Mutating a nanobody against a LytR/AlgR family response regulator

The target is a LytR/AlgR family response regulator transcription factor from Cytophagales.

Target sequence: MKYTYVIVDDDEAFVTLLKHQLSFFDDLEFLESYGRTISAATGIERLKPDIIFLDMEVDILTGLDILKVVHPKSKIIVISNSMAYQEEADALGVHDYIQKPIESLDRLRESVDRIATS

Starting nanobody, numbered sequentially rather than by an antibody scheme: QVQLQESGGGLVQSGGSLRLSCAASRNGVILDAVGWYRQAPGNQRELVASIASEDTPIYVDSVKGRFTISRDIAENTVYLQMNSLNPEDTAVYYCKGILDEDGVQNSYWGKGTQVTVSS

In silico complex, binder last:
């Protein structure tokens, strides 16, 4: 059984890196990535992914603005350069908050594994 | 079609070092990412290290600082340098390669190489 995921991040190099790191996780299936918040909102409603890997600073809106507008049922793992949004993200019920760069496979694996227990 | 072959395994005493190699076939294909897995007897195969686009490595905590993954693009080979080995590192080690062509990802497994660390 595989969990589907999308990535919302306008840093194309980071998206490529994360996608390749997650490709070694046999329980995940990549659906799509979005570099713009409007495209992400539309895509999330259409694809209904199990997991959203969400950057907080995408284009003209924050990643939190996507959550407030779409209200997805997906599990949300925030991966961001900044911890400034952590309290607001927690209030919105995000599943995990990881500061970039991702320093260990264990941290990433643990975050994904928590999806199965929630 | 890509074929992967591991080598460099063997028997080593605790505290010792080994260097594993994962060589890809020479059909002009350069993998987008390569990961090393290990499988101890009775356990599931687990990812321990990977190196992705732009040669960015990442590790599990239990090997961080002891293992180093690297890639030689000219030889189309990925290495896993394993230092400060202990008996818990005993396993069959496999490499897995990822090729991303036009948005389609394919994966390829090596056949494995045994690493045995004696106390």
């Amino acid at each position: 059984m595989k969990y589907t995921y999308v990535i919302v991040d306008d840093d194309e190099a980071f998206v490529t890196l994360l996608k390749h790191q997650l490709s070694f996780f046999d329980d995940l299936e990549f659906l799509e990535s979005y570099g713009r918040t409007i495209s992400a909102a539309t895509g999330i409603e259409r694809l209904k992914p199990d997991i959203i890997f969400l950057d907080m600073e995408v284009d003209i809106l924050t990643g939190l603005d996507i959550l407030k507008v779409v209200h997805p049922k997906s599990k949300i793992i925030v991966i961001s350069n900044s911890m400034a949004y952590q309290e607001e993200a927690d209030a919105l019920g995000v599943h995990d908050y990881i500061q970039k760069p991702i320093e260990s496979l264990d941290r990433l694996r643990e975050s994904v594994d928590r999806i199965a227990t929630s | 079609q890509v074929q992967l072959q591991e080598s460099g395994g063997g028997l080593v005493q605790s505290g010792g070092s080994l260097r594993l190699s994962c060589a890809a076939s020479r059909n002009g294909v350069i993998l987008d990412a390569v990961g090393w897995y290990r499988q101890a007897p009775g356990n599931q195969r687990e990812l321990v290290a990977s190196i992705a686009s732009e040669d960015t490595p990442i590790y599990v905590d239990s090997v961080k600082g002891r293992f180093t993954i690297s890639r030689d693009i000219a030889e189309n080979t990925v290495y896993l340098q394993m230092n400060s080995l202990n008996p818990e590192d005993t396993a069959v080690y496999y490499c897995k390669g990822i090729l991303d062509e036009d948005g389609v990802q394919n994966s390829y497994w090596g056949k494995g190489t045994q690493v045995t660390v004696s106390s």

All structures and outcomes here are computed predictions, with no affinity measurements behind them.

Round 1. The binder takes A33H, S50L and Y59L. Its A33 in CDR1 rests against target H20 and F24, while in CDR2, S50 touches target F24 and Y59 forms a backbone-to-backbone hydrogen bond with target L105. The variant scores far below the starting design, which remains the baseline. No reliable pose emerges, and the three effects cannot be separated.

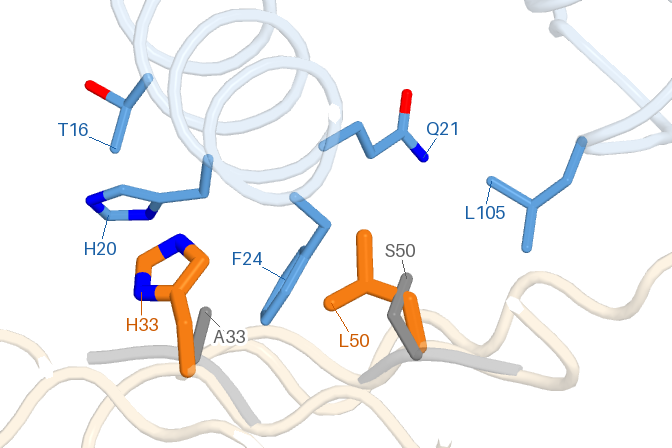
A33H and S50L overlaid on the earlier pose, with old side chains gray, new ones orange, and target residues including H20, Q21 and F24 blue. Dashes in these pictures mark polar contacts in a single prediction; the discussion ignores those that don't recur across predictions.

Round 2. A33L alone enlarges the methyl group that meets target H20 and F24. It ranks far worse, with no dependable placement on the target. The space against this helix is probably too tight for leucine.

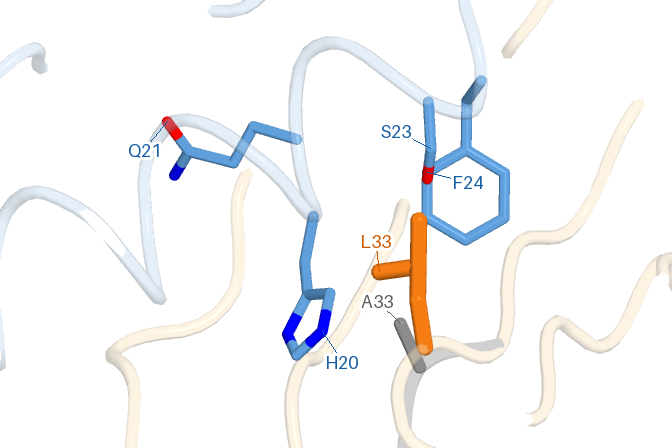
A33L overlaid on the earlier pose beside target H20, Q21, S23 and F24.

Round 3. V34I lengthens a CDR1 residue that only grazes target F24. The result is about level, so the baseline stays. Isoleucine is just as peripheral, suggesting that its extra carbon adds little to the interface.

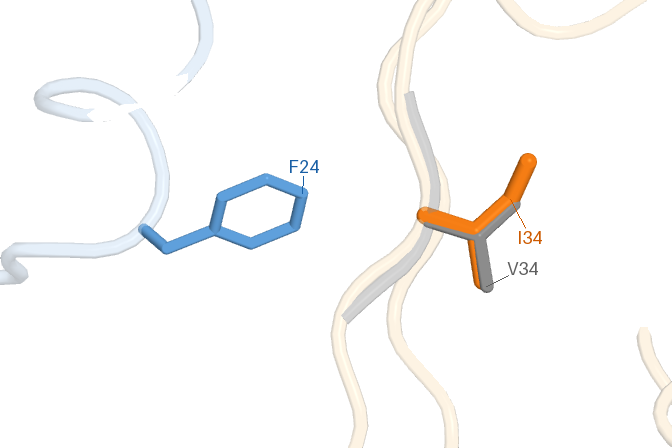
V34I and target F24.

Round 4. A33F puts a ring where alanine meets target H20 and F24, and K96L replaces a CDR3 lysine that lies against target F24 and forms a salt bridge with target D26. The pair scores far below the baseline and yields no trustworthy pose. Crowding at binder position 33 would fit round 2, though losing the charge may also matter.

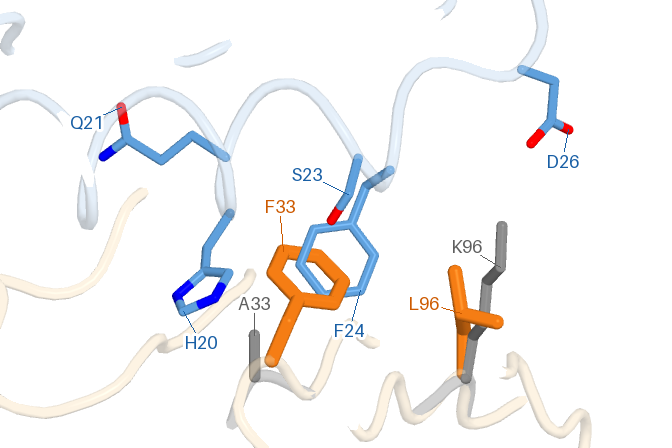
A33F and K96L superimposed on the earlier pose near target H20, F24 and D26.

Round 5. G35Y adds a large side chain where the binder skims target F24, and I58V shortens a CDR2 residue touching target Q21 and I102 through L105. This design ranks far worse. Its binding mode is uncertain, so a crowded tyrosine and an undersized valine both remain possible causes.

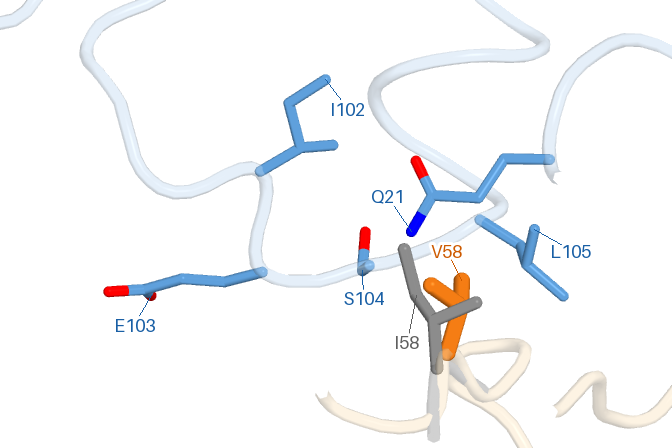
I58V overlaid on the earlier pose beside target Q21 and I102 through L105.

Round 6. S50E and K96I change two binder residues that contact target F24, the lysine also pairing with target D26. Together they score far below the baseline, without a convincing pose. Burying a carboxylate beside a phenyl ring could be costly, as could removing the salt bridge, but neither is tested alone.

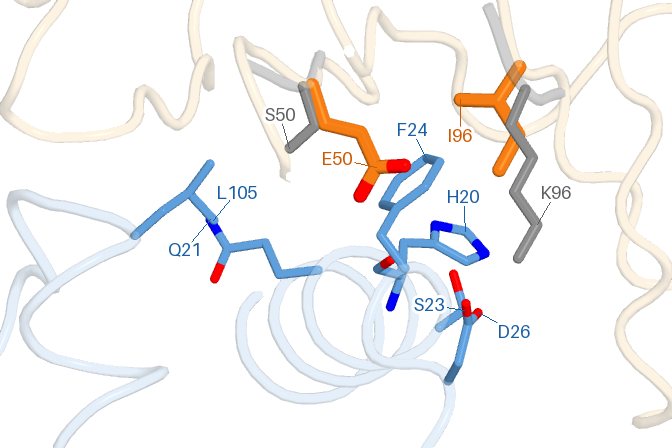
S50E and K96I placed on the earlier pose near target Q21, F24 and D26.

Round 7. I58L moves the branch point of the side chain lying against target Q21 and I102 through L105. It ranks better and becomes the baseline. Leucine touches the same residues, and binder D100 gains a hydrogen bond to target H20. A better shape match is plausible, although the local contacts do not explain the gain.

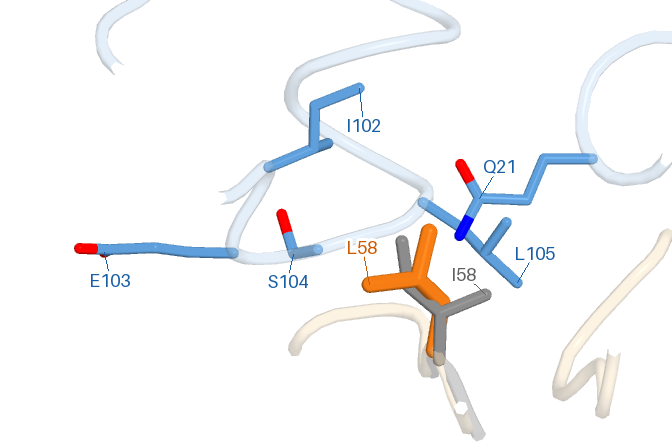
I58L with target Q21 and I102 through L105.

Round 8. Y59K replaces the aromatic residue whose backbone bonds to that of target L105. The variant scores far below the baseline. That bond disappears, and the lysine only brushes target S104. Binder L58 loses target I102, and binder K64 loses its hydrogen bond to the target E103 backbone, though binder K96 gains one to the target S23 backbone. The ring probably helps position this stretch of the binder, so even a backbone contact can depend on the side chain.

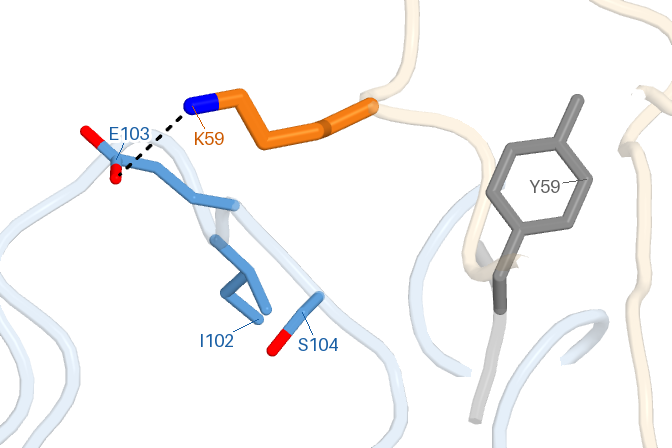
Y59K near target I102, E103 and S104, with the old binder overlaid on the new pose.

Round 9. L58Y enlarges the leucine facing target Q21 and I102 through L105, while Y59I changes the backbone partner of target L105. The combination ranks far worse, and no pose is reliable. Excess bulk at binder position 58, loss of the ring at 59, or both could be responsible.

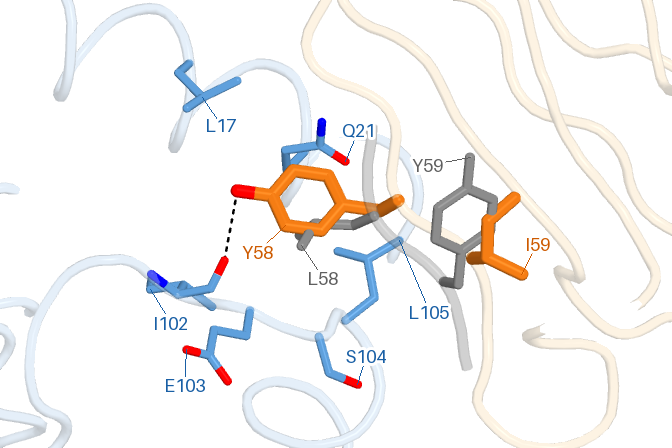
L58Y and Y59I with target L17, Q21 and I102 through L105.

Round 10. E54A and P57A alter CDR2 residues with no persistent target contact, and Y59F removes the hydroxyl from the residue paired with target L105. This scores above the baseline, and all three carry forward. Binder F59 keeps the backbone bond, suggesting that the ring suffices. Binder A52 now touches target H20, while binder D32 loses that contact and D100 loses its salt bridge to target K19 and hydrogen bond to target H20. The loop may settle differently, but no single mutation can take the credit.

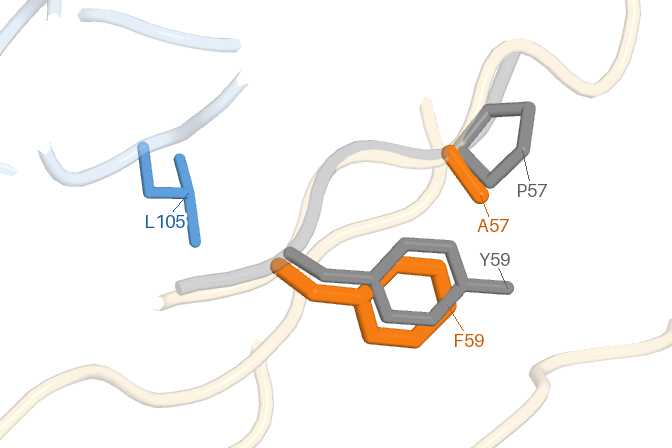
Y59F and P57A with target L105.

Round 11. L58N puts an amide where leucine touches target Q21, I102, S104 and L105. It ranks worse. Asparagine hydrogen-bonds to target Q21 and the I102 backbone, but of the packing contacts only target L105 remains. Binder D61 gains a hydrogen bond to target S104, while binder S50 loses one to target Q21 and binder V60 loses contact with target L105. The new polar bonds apparently cannot repay these losses.

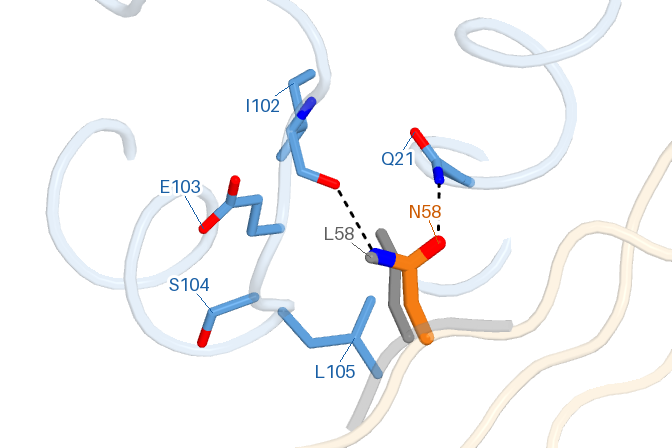
L58N beside target Q21, I102 and L105.

Round 12. A52L extends a CDR2 alanine touching target H20, and Q105L replaces a binder CDR3 glutamine that hardly reaches target K19, H20 and S23. The pair scores above the baseline and is kept. Binder L52 covers target L17, H20 and Q21, and the binder's own L105 lies against target K19 and H20. Hydrogen bonds form from binder D100 to target H20 and from the binder G103 backbone to target K19, while binder I98 loses target S23. Broader nonpolar coverage of the helix likely helps, though neither leucine is isolated.

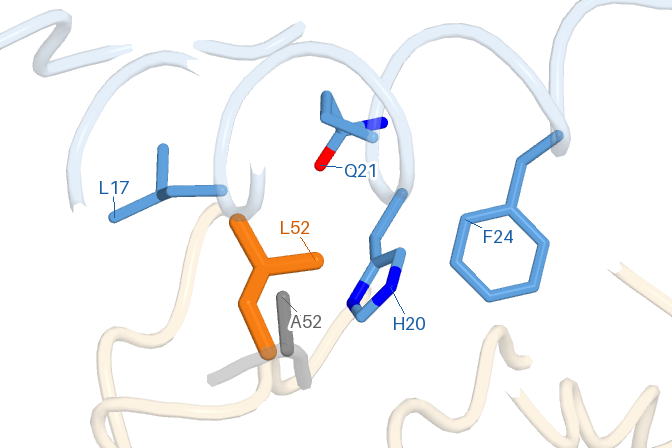
A52L with target L17, H20, Q21 and F24.

Round 13. A33S adds a hydroxyl beside target H20 and F24, and L58I reshapes the residue touching target Q21, I102, E103 and L105. The ranking is essentially unchanged, and neither is adopted. Serine keeps alanine's contacts and hydrogen-bonds to target H20, while isoleucine trades target Q21 for S104. Serine seems small enough to fit, and given round 7, the two effects might cancel.

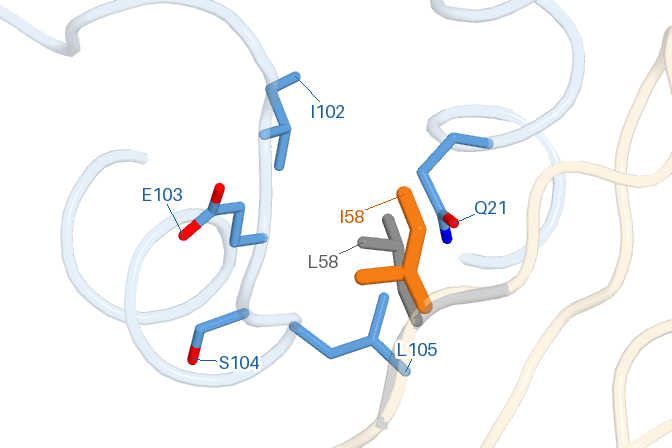
L58I beside target Q21 and I102 through L105.

Round 14. S50L replaces a serine that hydrogen-bonds to target Q21 and touches target F24, and L58W enlarges the leucine against target Q21, I102, E103 and L105. The design ranks far worse and cannot be placed reliably. Overfilling is a reasonable guess, and leucine also cannot supply the serine's hydrogen bond.

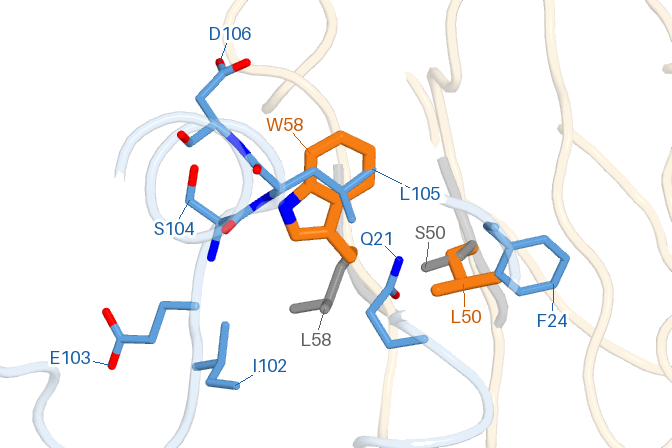
L58W and S50L overlaid on the earlier pose near target Q21, F24 and L105.

Round 15. L58N is applied to the current baseline, where leucine meets target Q21, I102, E103 and L105. It scores below that baseline. Asparagine hydrogen-bonds to target Q21 but packs only against target L105. Binder K96 gains a salt bridge to target D26, and binder A33 loses target H20. As in round 11, nonpolar packing seems worth more here than an amide's hydrogen bonding.

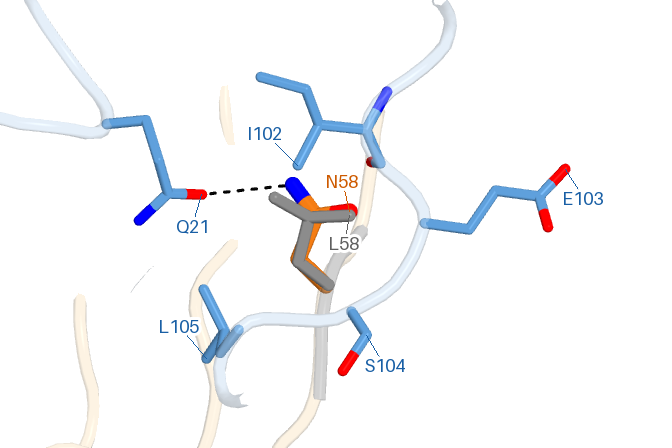
L58N with target Q21 and I102 through L105.

Round 16. S50R, T56H and I98M replace the serine at target Q21 and F24, a CDR2 threonine on target L17, and a CDR3 isoleucine on target F24. This ranks far worse, leaving no credible pose. Arginine may be too large, consistent with the other substitutions at binder position 50, but each of those also comes with other mutations.

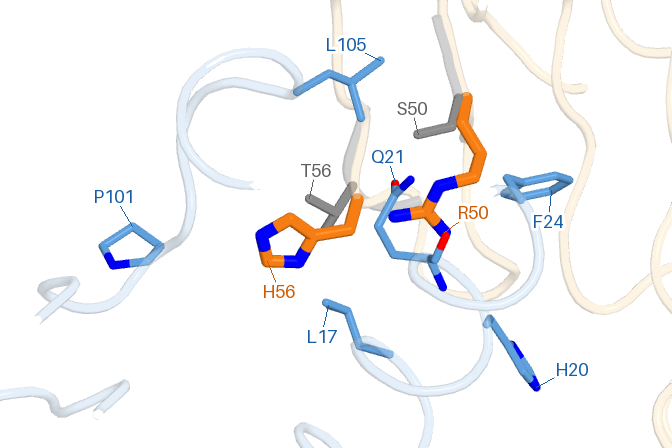
S50R and T56H superimposed on the earlier pose near target L17, Q21 and F24.

The best design comes from round 12. It carries A52L, E54A, P57A, I58L, Y59F and Q105L, ranks far better than the start, and has a confidently predicted interface.

Final sequence: QVQLQESGGGLVQSGGSLRLSCAASRNGVILDAVGWYRQAPGNQRELVASILSADTALFVDSVKGRFTISRDIAENTVYLQMNSLNPEDTAVYYCKGILDEDGVLNSYWGKGTQVTVSS

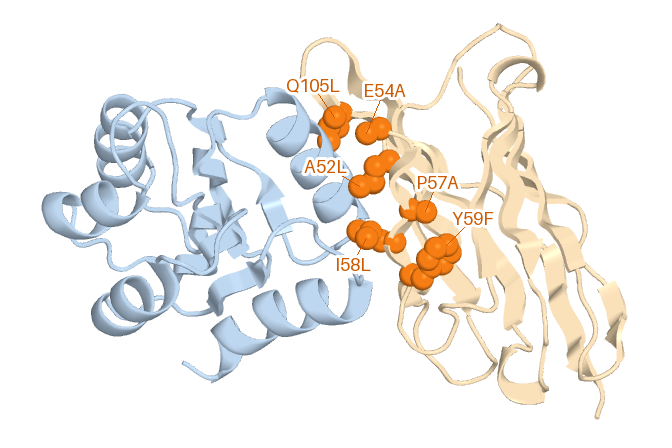
The final complex, with the target pale blue, the binder pale orange, and side chains that differ from the start as orange spheres.

The predictions favor a binder that surrounds target F24 and covers the helix around target H20. Binder A33, Y37, L47, S50, K96 and I98 enclose the phenyl ring, with small residues at 33 and 50. Leucines at binder positions 52 and 105, favored as a pair, extend along the helix, while binder S53 and D100 hydrogen-bond to target H20.

Along target I102 through D106, the predictions favor a medium aliphatic residue at binder position 58, preferably leucine, and an aromatic at 59 that preserves the backbone bond to target L105. Binder framework residues V60, D61 and K64 complete this patch.

The clearest things to avoid in the binder are bulk at 33, asparagine at 58 and lysine at 59. Larger residues at 35 or 50, aromatics at 58 and nonpolar replacements for K96 also look unfavorable, although that evidence comes only from combined mutations.